A nanobody against a Pseudomonas pilus formation protein

Let's begin with a leucine. It sits on a loop of our target, the N-terminal region of a Pseudomonas pilus formation protein, and both the framework and the binding loops (CDRs) of our nanobody gather around it.

Here is the target: MKFHAWFLLLIIPAMSAHAEGRNIVVPHDPTGQHALVEKTGAPTNRIVVTRRESLLGVIYSKRVYNCANHTVNLVGTGSTLEIMESAQAVSGMGPVIRDSTAEYIQTEACS

And here is the starting binder: QLQLQESGPGLVKPSETLSLTCTVSGGSISKYGSFWSWIRQPPGKGLEWIGHISYTGRTTYNPSLKNRVTISVDTSKNQFSLKLSSVTAADTAVYYCARFHVMEDPDPSRGQGTLVTVSS

The two are predicted to dock like this:
């Protein structure tokens, strides 16, 4: 079944900057398409940017993982990469929770 | 548990402004990581994203609608709203408000929807 691709094209020119990143399957978020946009840094300070595209628009999220102890911090989020980078994190590193979005992204972050 | 309810007139005359409010209960509209969206479904067509306002108050709109759309928040009432100006019959649709939260379980919460008919 074709889920009207026009809707995605009309809202977001998804392929213009970072649309072609690796897909990340998040089983409990079936309406969201998650893609890896950026992966940098050492394993104990691994920075991952992901893009979630859905009928609710596009949202970017920046997470920092410590792959050695399986902790994560959400350090920014926003509708554009620029807004995501300007957002201020309010928490510190915490454990990656089983079956959370952060856990599914951890597989890509720490591989 | 988060609940969203759309309210507003079900009938709007052509060229006027469609105005809807979403009342949020069971959670704060200002919670970090929240994105508050409007979507619509015209009769016999797929869902169309209208835009959203984030927990910081920043808006992003569907480019095809952006010249006619305003989304705003009233934190004192825990509400966000949609105004769509200069409506035509093409704007007849079921309108939904929805929340996505980047840190909670990501299945978005959505209201029941409200039909808005544009008719002379």
């Amino acid at each position: 079944m074709k889920f009207h691709a026009w809707f995605l094209l009309l809202i977001i020119p998804a392929m213009s900057a970072h649309a072609e990143g690796r897909n990340i399957v998040v089983p409990h978020d079936p309406t969201g398409q998650h893609a890896l946009v950026e992966k940098t840094g050492a394993p104990t300070n691994r920075i991952v940017v992901t893009r979630r595209e859905s009928l609710l628009g596009v949202i970017y999220s920046k997470r920092v993982y410590n792959c050695a102890n399986h902790t994560v911090n959400l350090v920014g989020t926003g509708s554009t990469l620029e807004i995501m980078e300007s957002a201020q994190a309010v928490s510190g590193m915490g454990p990656v929770i089983r079956d959370s979005t952060a856990e599914y992204i951890q597989t890509e972050a720490c591989s | 548990q988060l609940q969203l309810q759309e309210s507003g007139p079900g009938l709007v005359k052509p060229s006027e402004t469609l105005s809807l409010t979403c009342t949020v209960s069971g959670g704060s509209i200002s919670k970090y990581g929240s994105f508050w969206s409007w979507i619509r479904q015209p009769p016999g067509k797929g869902l169309e994203w209208i835009g959203h306002i984030s927990y910081t108050g920043r808006t992003t709109y569907n480019p095809s609608l952006k010249n006619r759309v305003t989304i705003s928040v009233d934190t004192s009432k825990n509400q966000f709203s949609l105004k769509l100006s200069s409506v035509t019959a093409a704007d007849t649709a079921v309108y939904y408000c929805a929340r996505f939260h980047v840190m909670e379980d990501p299945d978005p919460s959505r209201g029941q929807g409200t039909l808005v008919t544009v008719s002379s």

That leucine is target Leu56. Numbering runs sequentially along each chain, with no antibody scheme. Every structure and change in binding you will meet is computed, not measured. We compare each variant with the reference, the best design so far, beginning with the starting binder.

We first swap binder Phe35 to Val and Thr60 to Ser. Phe35, in CDR1, rests on target strand residues Ile59, Thr77 and Gly78, while Thr60, in CDR2, meets target Ser79. After these swaps, the binder is predicted to bind far more loosely. No reliable pose emerges. Valine may be too short to replace the ring, but either swap could be responsible.

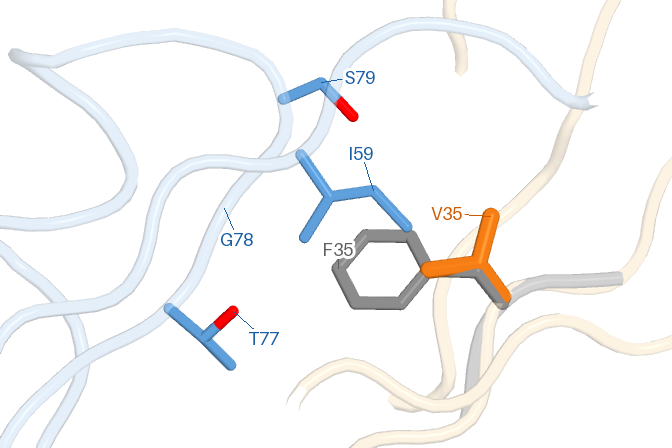
Phe35 to Val, laid onto the reference pose, with the old side chain gray, the new one orange, and target Ile59, Thr77 and Gly78 blue. Dashes in these pictures mark polar contacts in a single prediction; the text counts only contacts that most of the models share.

Now we assess binder Phe35 to Asp alone, at that same patch around target Ile59. The binder is predicted to underperform the reference. Its placement is uncertain, but a charge is probably costly to bury where a nonpolar ring lay.

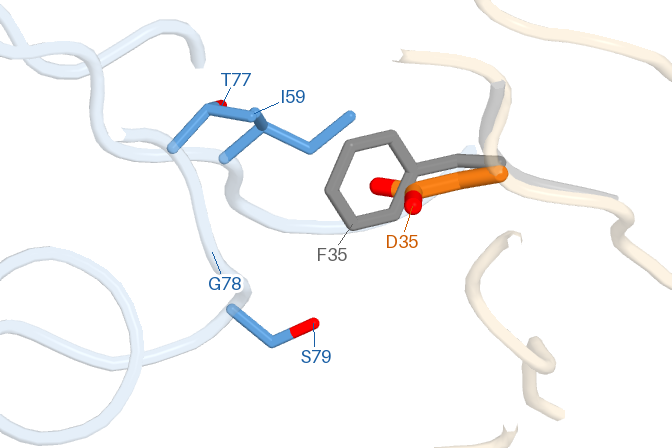
Phe35 to Asp, overlaid on the reference pose beside target Ile59, Thr77 and Gly78.

Next, binder Phe35 to Leu comes with Pro106 to Gln, replacing a CDR3 proline that touches target loop residues His28 and Asp29. The binder bearing both is expected to stick far worse than the reference. The new contacts are unresolved. Leucine lacks the flat ring and glutamine frees the backbone, and either might matter.

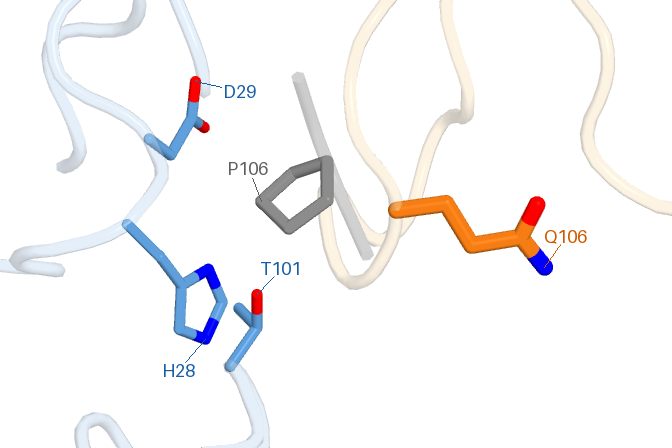
Pro106 to Gln, laid onto the reference pose near target His28, Asp29 and Thr101.

Binder His52, in CDR2, hydrogen-bonds to target Ser79 and the backbone of Leu56. In the His52 to Lys variant, predicted recognition of the target is much poorer. We have no dependable structure, though a flexible, charged lysine seems unlikely to reproduce histidine's bonding geometry.

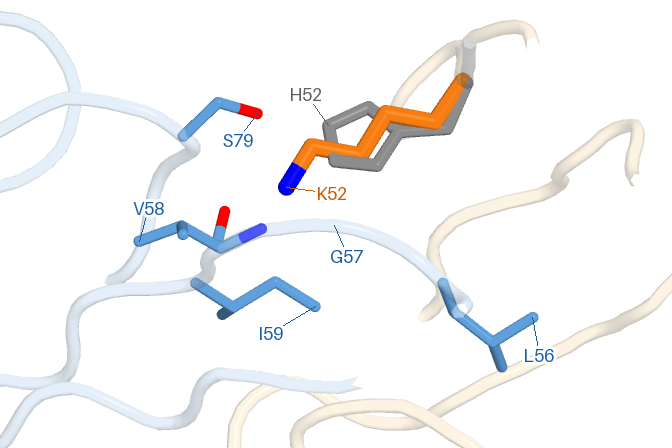
His52 to Lys, overlaid on the reference pose by target Leu56, Gly57 and Ser79.

Take binder Phe100 to Ser with Pro106 to His. Phe100, in CDR3, lies against target Arg52 and Ile59, and the proline against His28 and Asp29. The computed effect is a looser hold. The pose is unsettled; losing an aromatic face beside arginine and isoleucine could hurt, as could losing the proline.

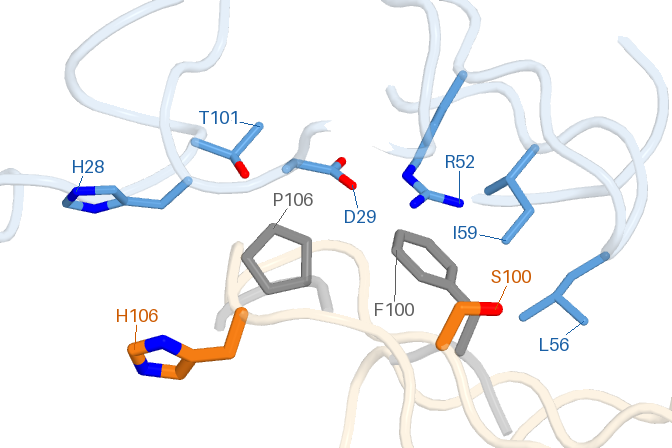
Phe100 to Ser and Pro106 to His, with target His28, Asp29, Arg52 and Ile59.

Binder Val102, also in CDR3, touches target strand residues Leu74 and Thr77. After we swap Val102 to Ile and Pro106 to Ser, the binder is expected to bind more loosely. Without a trustworthy pose, we cannot tell crowding by the extra methyl group from a slacker loop.

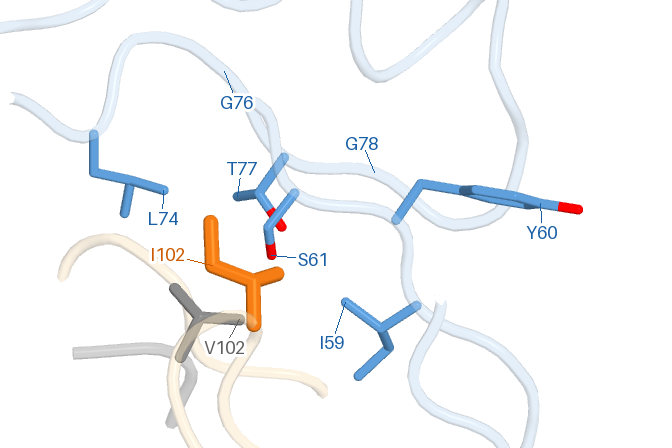
Val102 to Ile, laid onto the reference pose among target Ile59, Leu74 and Thr77.

We assess binder Val102 to Ala by itself, again opposite target Leu74 and Thr77. In the prediction, it underperforms the reference. Its contacts are unclear, but alanine presumably leaves empty some space that valine fills.

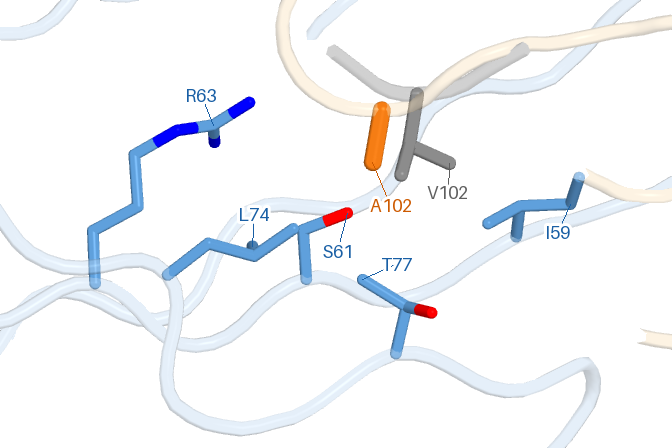
Val102 to Ala, with target Ile59, Arg63, Leu74 and Thr77.

Back at target Leu56, one neighbor is binder Ala98, at the base of CDR3. The binder bearing Ala98 to Ser is predicted to stick less well than the reference. It cannot be placed with confidence, though a hydroxyl plausibly gives up water and finds no partner on a leucine side chain.

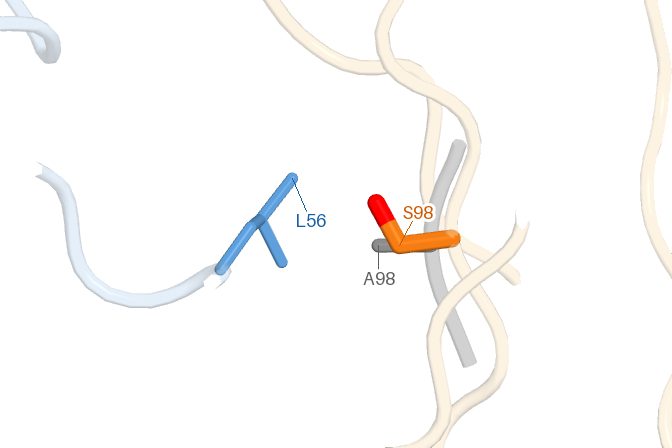
Ala98 to Ser beside target Leu56.

Binder Pro108, in CDR3, also leans on target Leu56. In the variant pairing Pro108 to Asp with Val102 to Ile, modelled recognition is poorer. No firm pose results. Charge beside the leucine may be unwelcome, but the isoleucine is never tested alone and may share the blame.

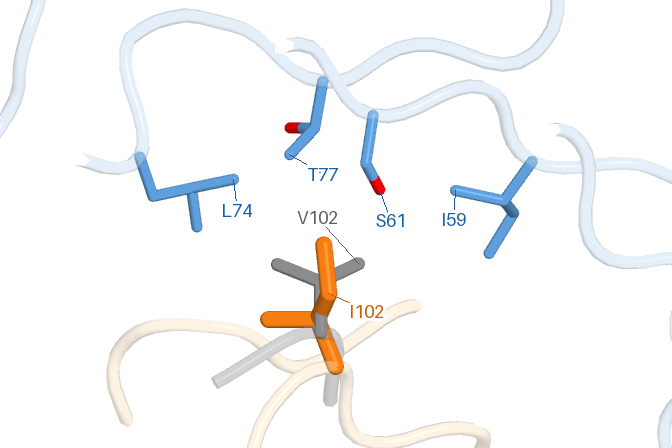
Val102 to Ile, with target Ile59, Ser61, Leu74 and Thr77.

Now change binder Phe35 to His and Val102 to Leu, both at positions touching target Thr77. The predicted hold is far looser. The geometry is in doubt; a more polar ring, a bulkier neighbor or both could spoil the fit against the strands.

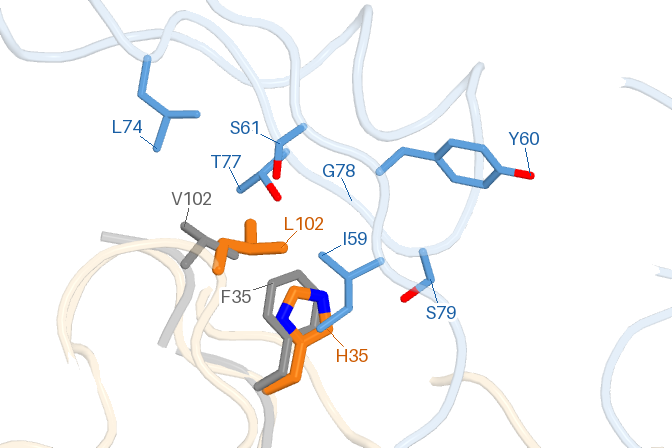
Phe35 to His and Val102 to Leu, overlaid on the reference pose near target Ile59, Leu74 and Thr77.

Return to binder His52 and its hydrogen bonds to target Leu56 and Ser79. After His52 to Ser, the binder is predicted to bind more loosely. We get no reliable view of the contacts. Serine can hydrogen-bond too, but is probably too short to bridge those partners.

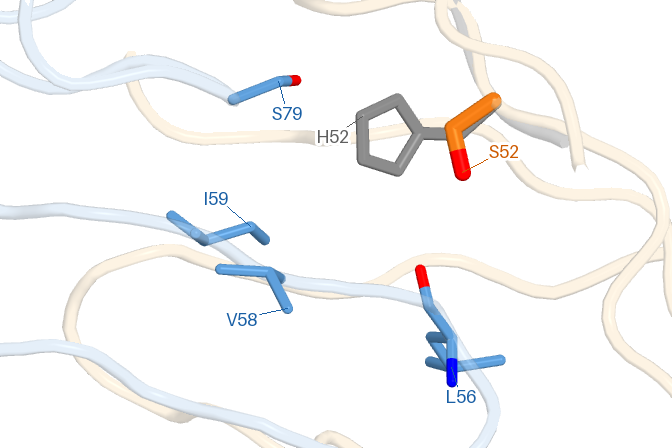
His52 to Ser, laid onto the reference pose by target Leu56, Ile59 and Ser79.

We assess binder Phe35 to Thr together with His52 to Glu, changing the ring on target Ile59 and the partner of target Ser79. The binder is computed to fall far below the reference. It has no settled pose. Threonine covers less surface and charged glutamate cannot donate a hydrogen bond, so both may contribute.

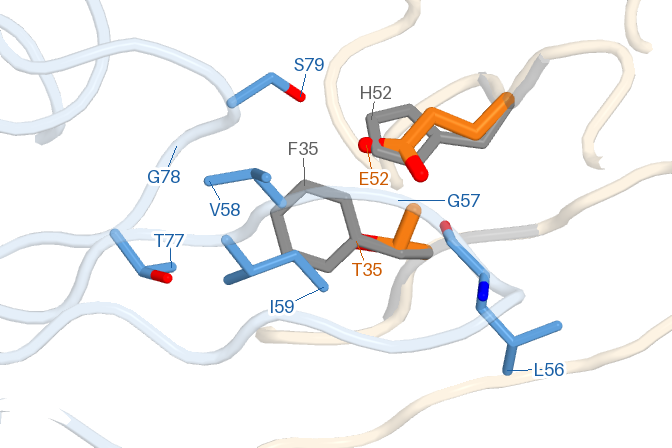
Phe35 to Thr and His52 to Glu, overlaid on the reference pose with target Leu56, Ile59, Thr77 and Ser79.

Binder Phe100 to Glu and Pro106 to Arg replace the residues facing target Arg52 and Asp29, respectively. The binder bearing them is expected to stick much worse than the reference. You might imagine salt bridges, but no credible pose supports them. Lost packing or lost loop stiffness may outweigh any attraction.

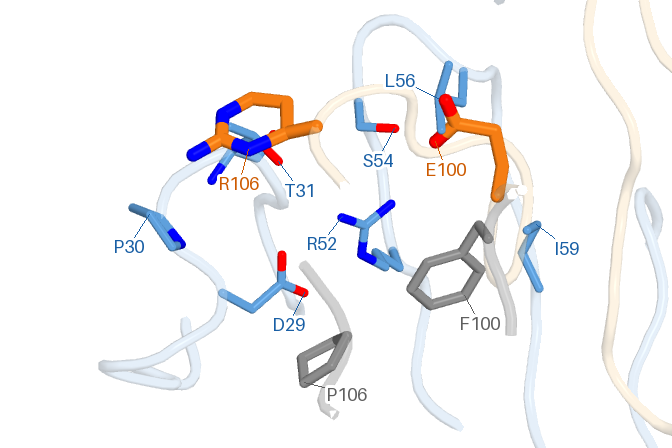
Phe100 to Glu and Pro106 to Arg, laid onto the reference pose near target Asp29, Arg52 and Ile59.

In CDR2, binder Tyr55 touches target Thr77, and binder Arg58 lies against Ile83 on a target helix. In the variant with Tyr55 to Phe and Arg58 to Ser, predicted recognition is far better, and we carry both swaps into a new reference.

Phe55 keeps Thr77 and adds target Ala87, while Ser58 only grazes Ile83. Binder Tyr32, in CDR1, now meets target Thr77 and Gln88 and hydrogen-bonds to the Ala87 backbone, although binder Thr60 leaves target Ser79. Shedding a hydroxyl and a long charged side chain may let this edge settle closer, but we cannot divide the credit.

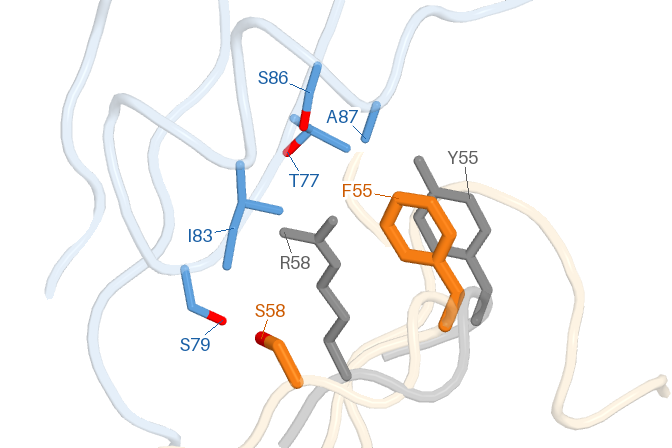
Tyr55 to Phe and Arg58 to Ser, with target Thr77, Ile83 and Ala87.

On this reference, change binder Phe35 to Leu alone, over target Ile59, Thr77 and Gly78. The modelled hold is far looser. The pose becomes uncertain, and this time the swap is isolated. Being hydrophobic is apparently not enough: a flat ring probably suits the shallow surface at a glycine.

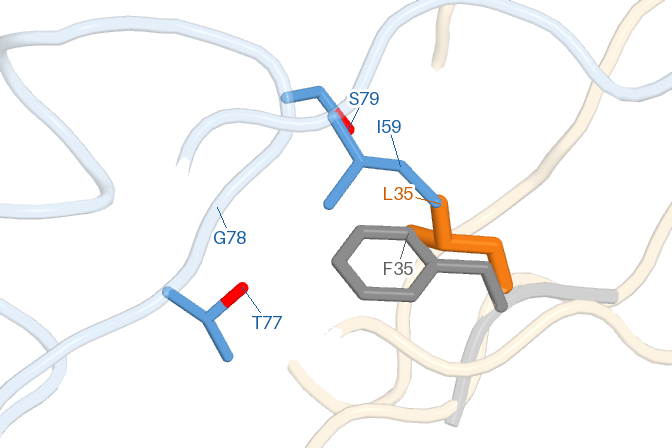
Phe35 to Leu, overlaid on the reference pose beside target Ile59, Thr77 and Gly78.

Binder Asp107, in CDR3, makes no lasting contact with the target. After Asp107 to Gly, the binder is predicted to bind more tightly, and this becomes the reference. Glycine makes no steady contact either, but binder Asp105 now reaches target His28. The effect seems indirect, perhaps through a freer backbone or less negative charge in the loop.

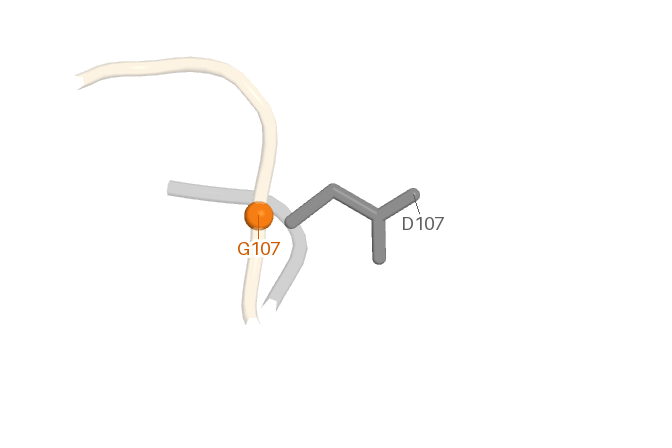
Asp107 to Gly, with no target residue near enough to be drawn.

We assess binder Ala98 to Val with Pro106 to Asn. Ala98 touches target Leu56, while Pro106, in the current reference, has no consistent target partner. The binder is predicted to outperform the reference, and both swaps stay.

Val98 still meets Leu56, and Asn106 just brushes target His28. Binder Asp105 gains a hydrogen bond from its backbone to His28 and a contact with target Ser100, while binder Ser37 loses a hydrogen bond to the Leu56 backbone. Valine may fit the leucine more snugly, or asparagine may let the loop rearrange; the pair leaves that open.

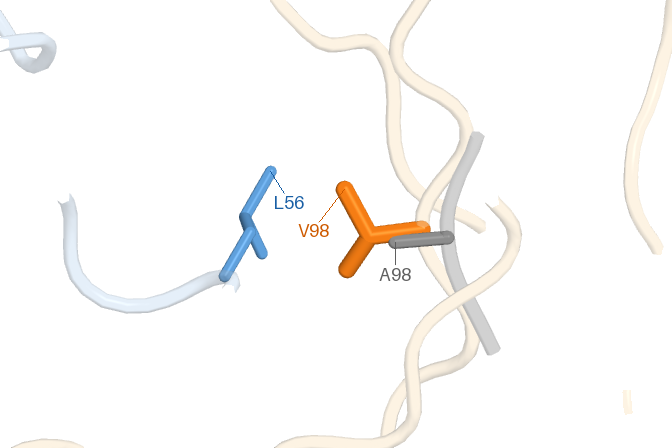
Ala98 to Val beside target Leu56.

That variant is our best overall, predicted to bind far better than the start and with a confidently modelled interface. It carries Tyr55 to Phe, Arg58 to Ser, Ala98 to Val, Pro106 to Asn and Asp107 to Gly.

Here is its sequence: QLQLQESGPGLVKPSETLSLTCTVSGGSISKYGSFWSWIRQPPGKGLEWIGHISFTGSTTYNPSLKNRVTISVDTSKNQFSLKLSSVTAADTAVYYCVRFHVMEDNGPSRGQGTLVTVSS

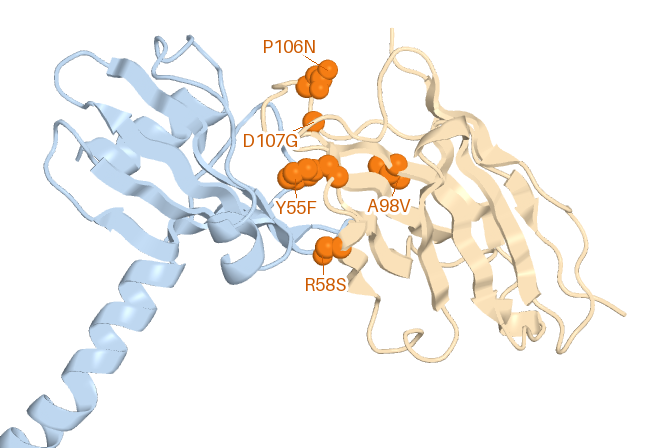
The whole final complex, with the target pale blue, the binder pale orange and the side chains that differ from the start as orange spheres.

So what does this target want? Around its Leu56 loop, the predictions favor a largely nonpolar cradle, formed by binder Leu47, Trp49, Val98 and Pro108 along with Ser37, and a histidine at binder position 52 to bridge the Leu56 backbone and target Ser79. Across the target's strands, they favor flat rings at binder positions 35 and 100 and valine at 102, with Met103 covering target Leu74. The case for Phe35 is especially firm, whereas Phe100 is only ever swapped in pairs.

At the edges, they favor binder Phe55 together with a small Ser58, alongside Tyr32 hydrogen-bonding to the target backbone around Ala87. In CDR3 they favor Gly107, in a loop that brings binder Asp105 to target His28, Ser100 and Thr101. They argue against polar side chains facing the leucine's hydrocarbon tip, against shrinking Val102, and against each replacement tried for His52 or Phe35, even one as mild as leucine for phenylalanine.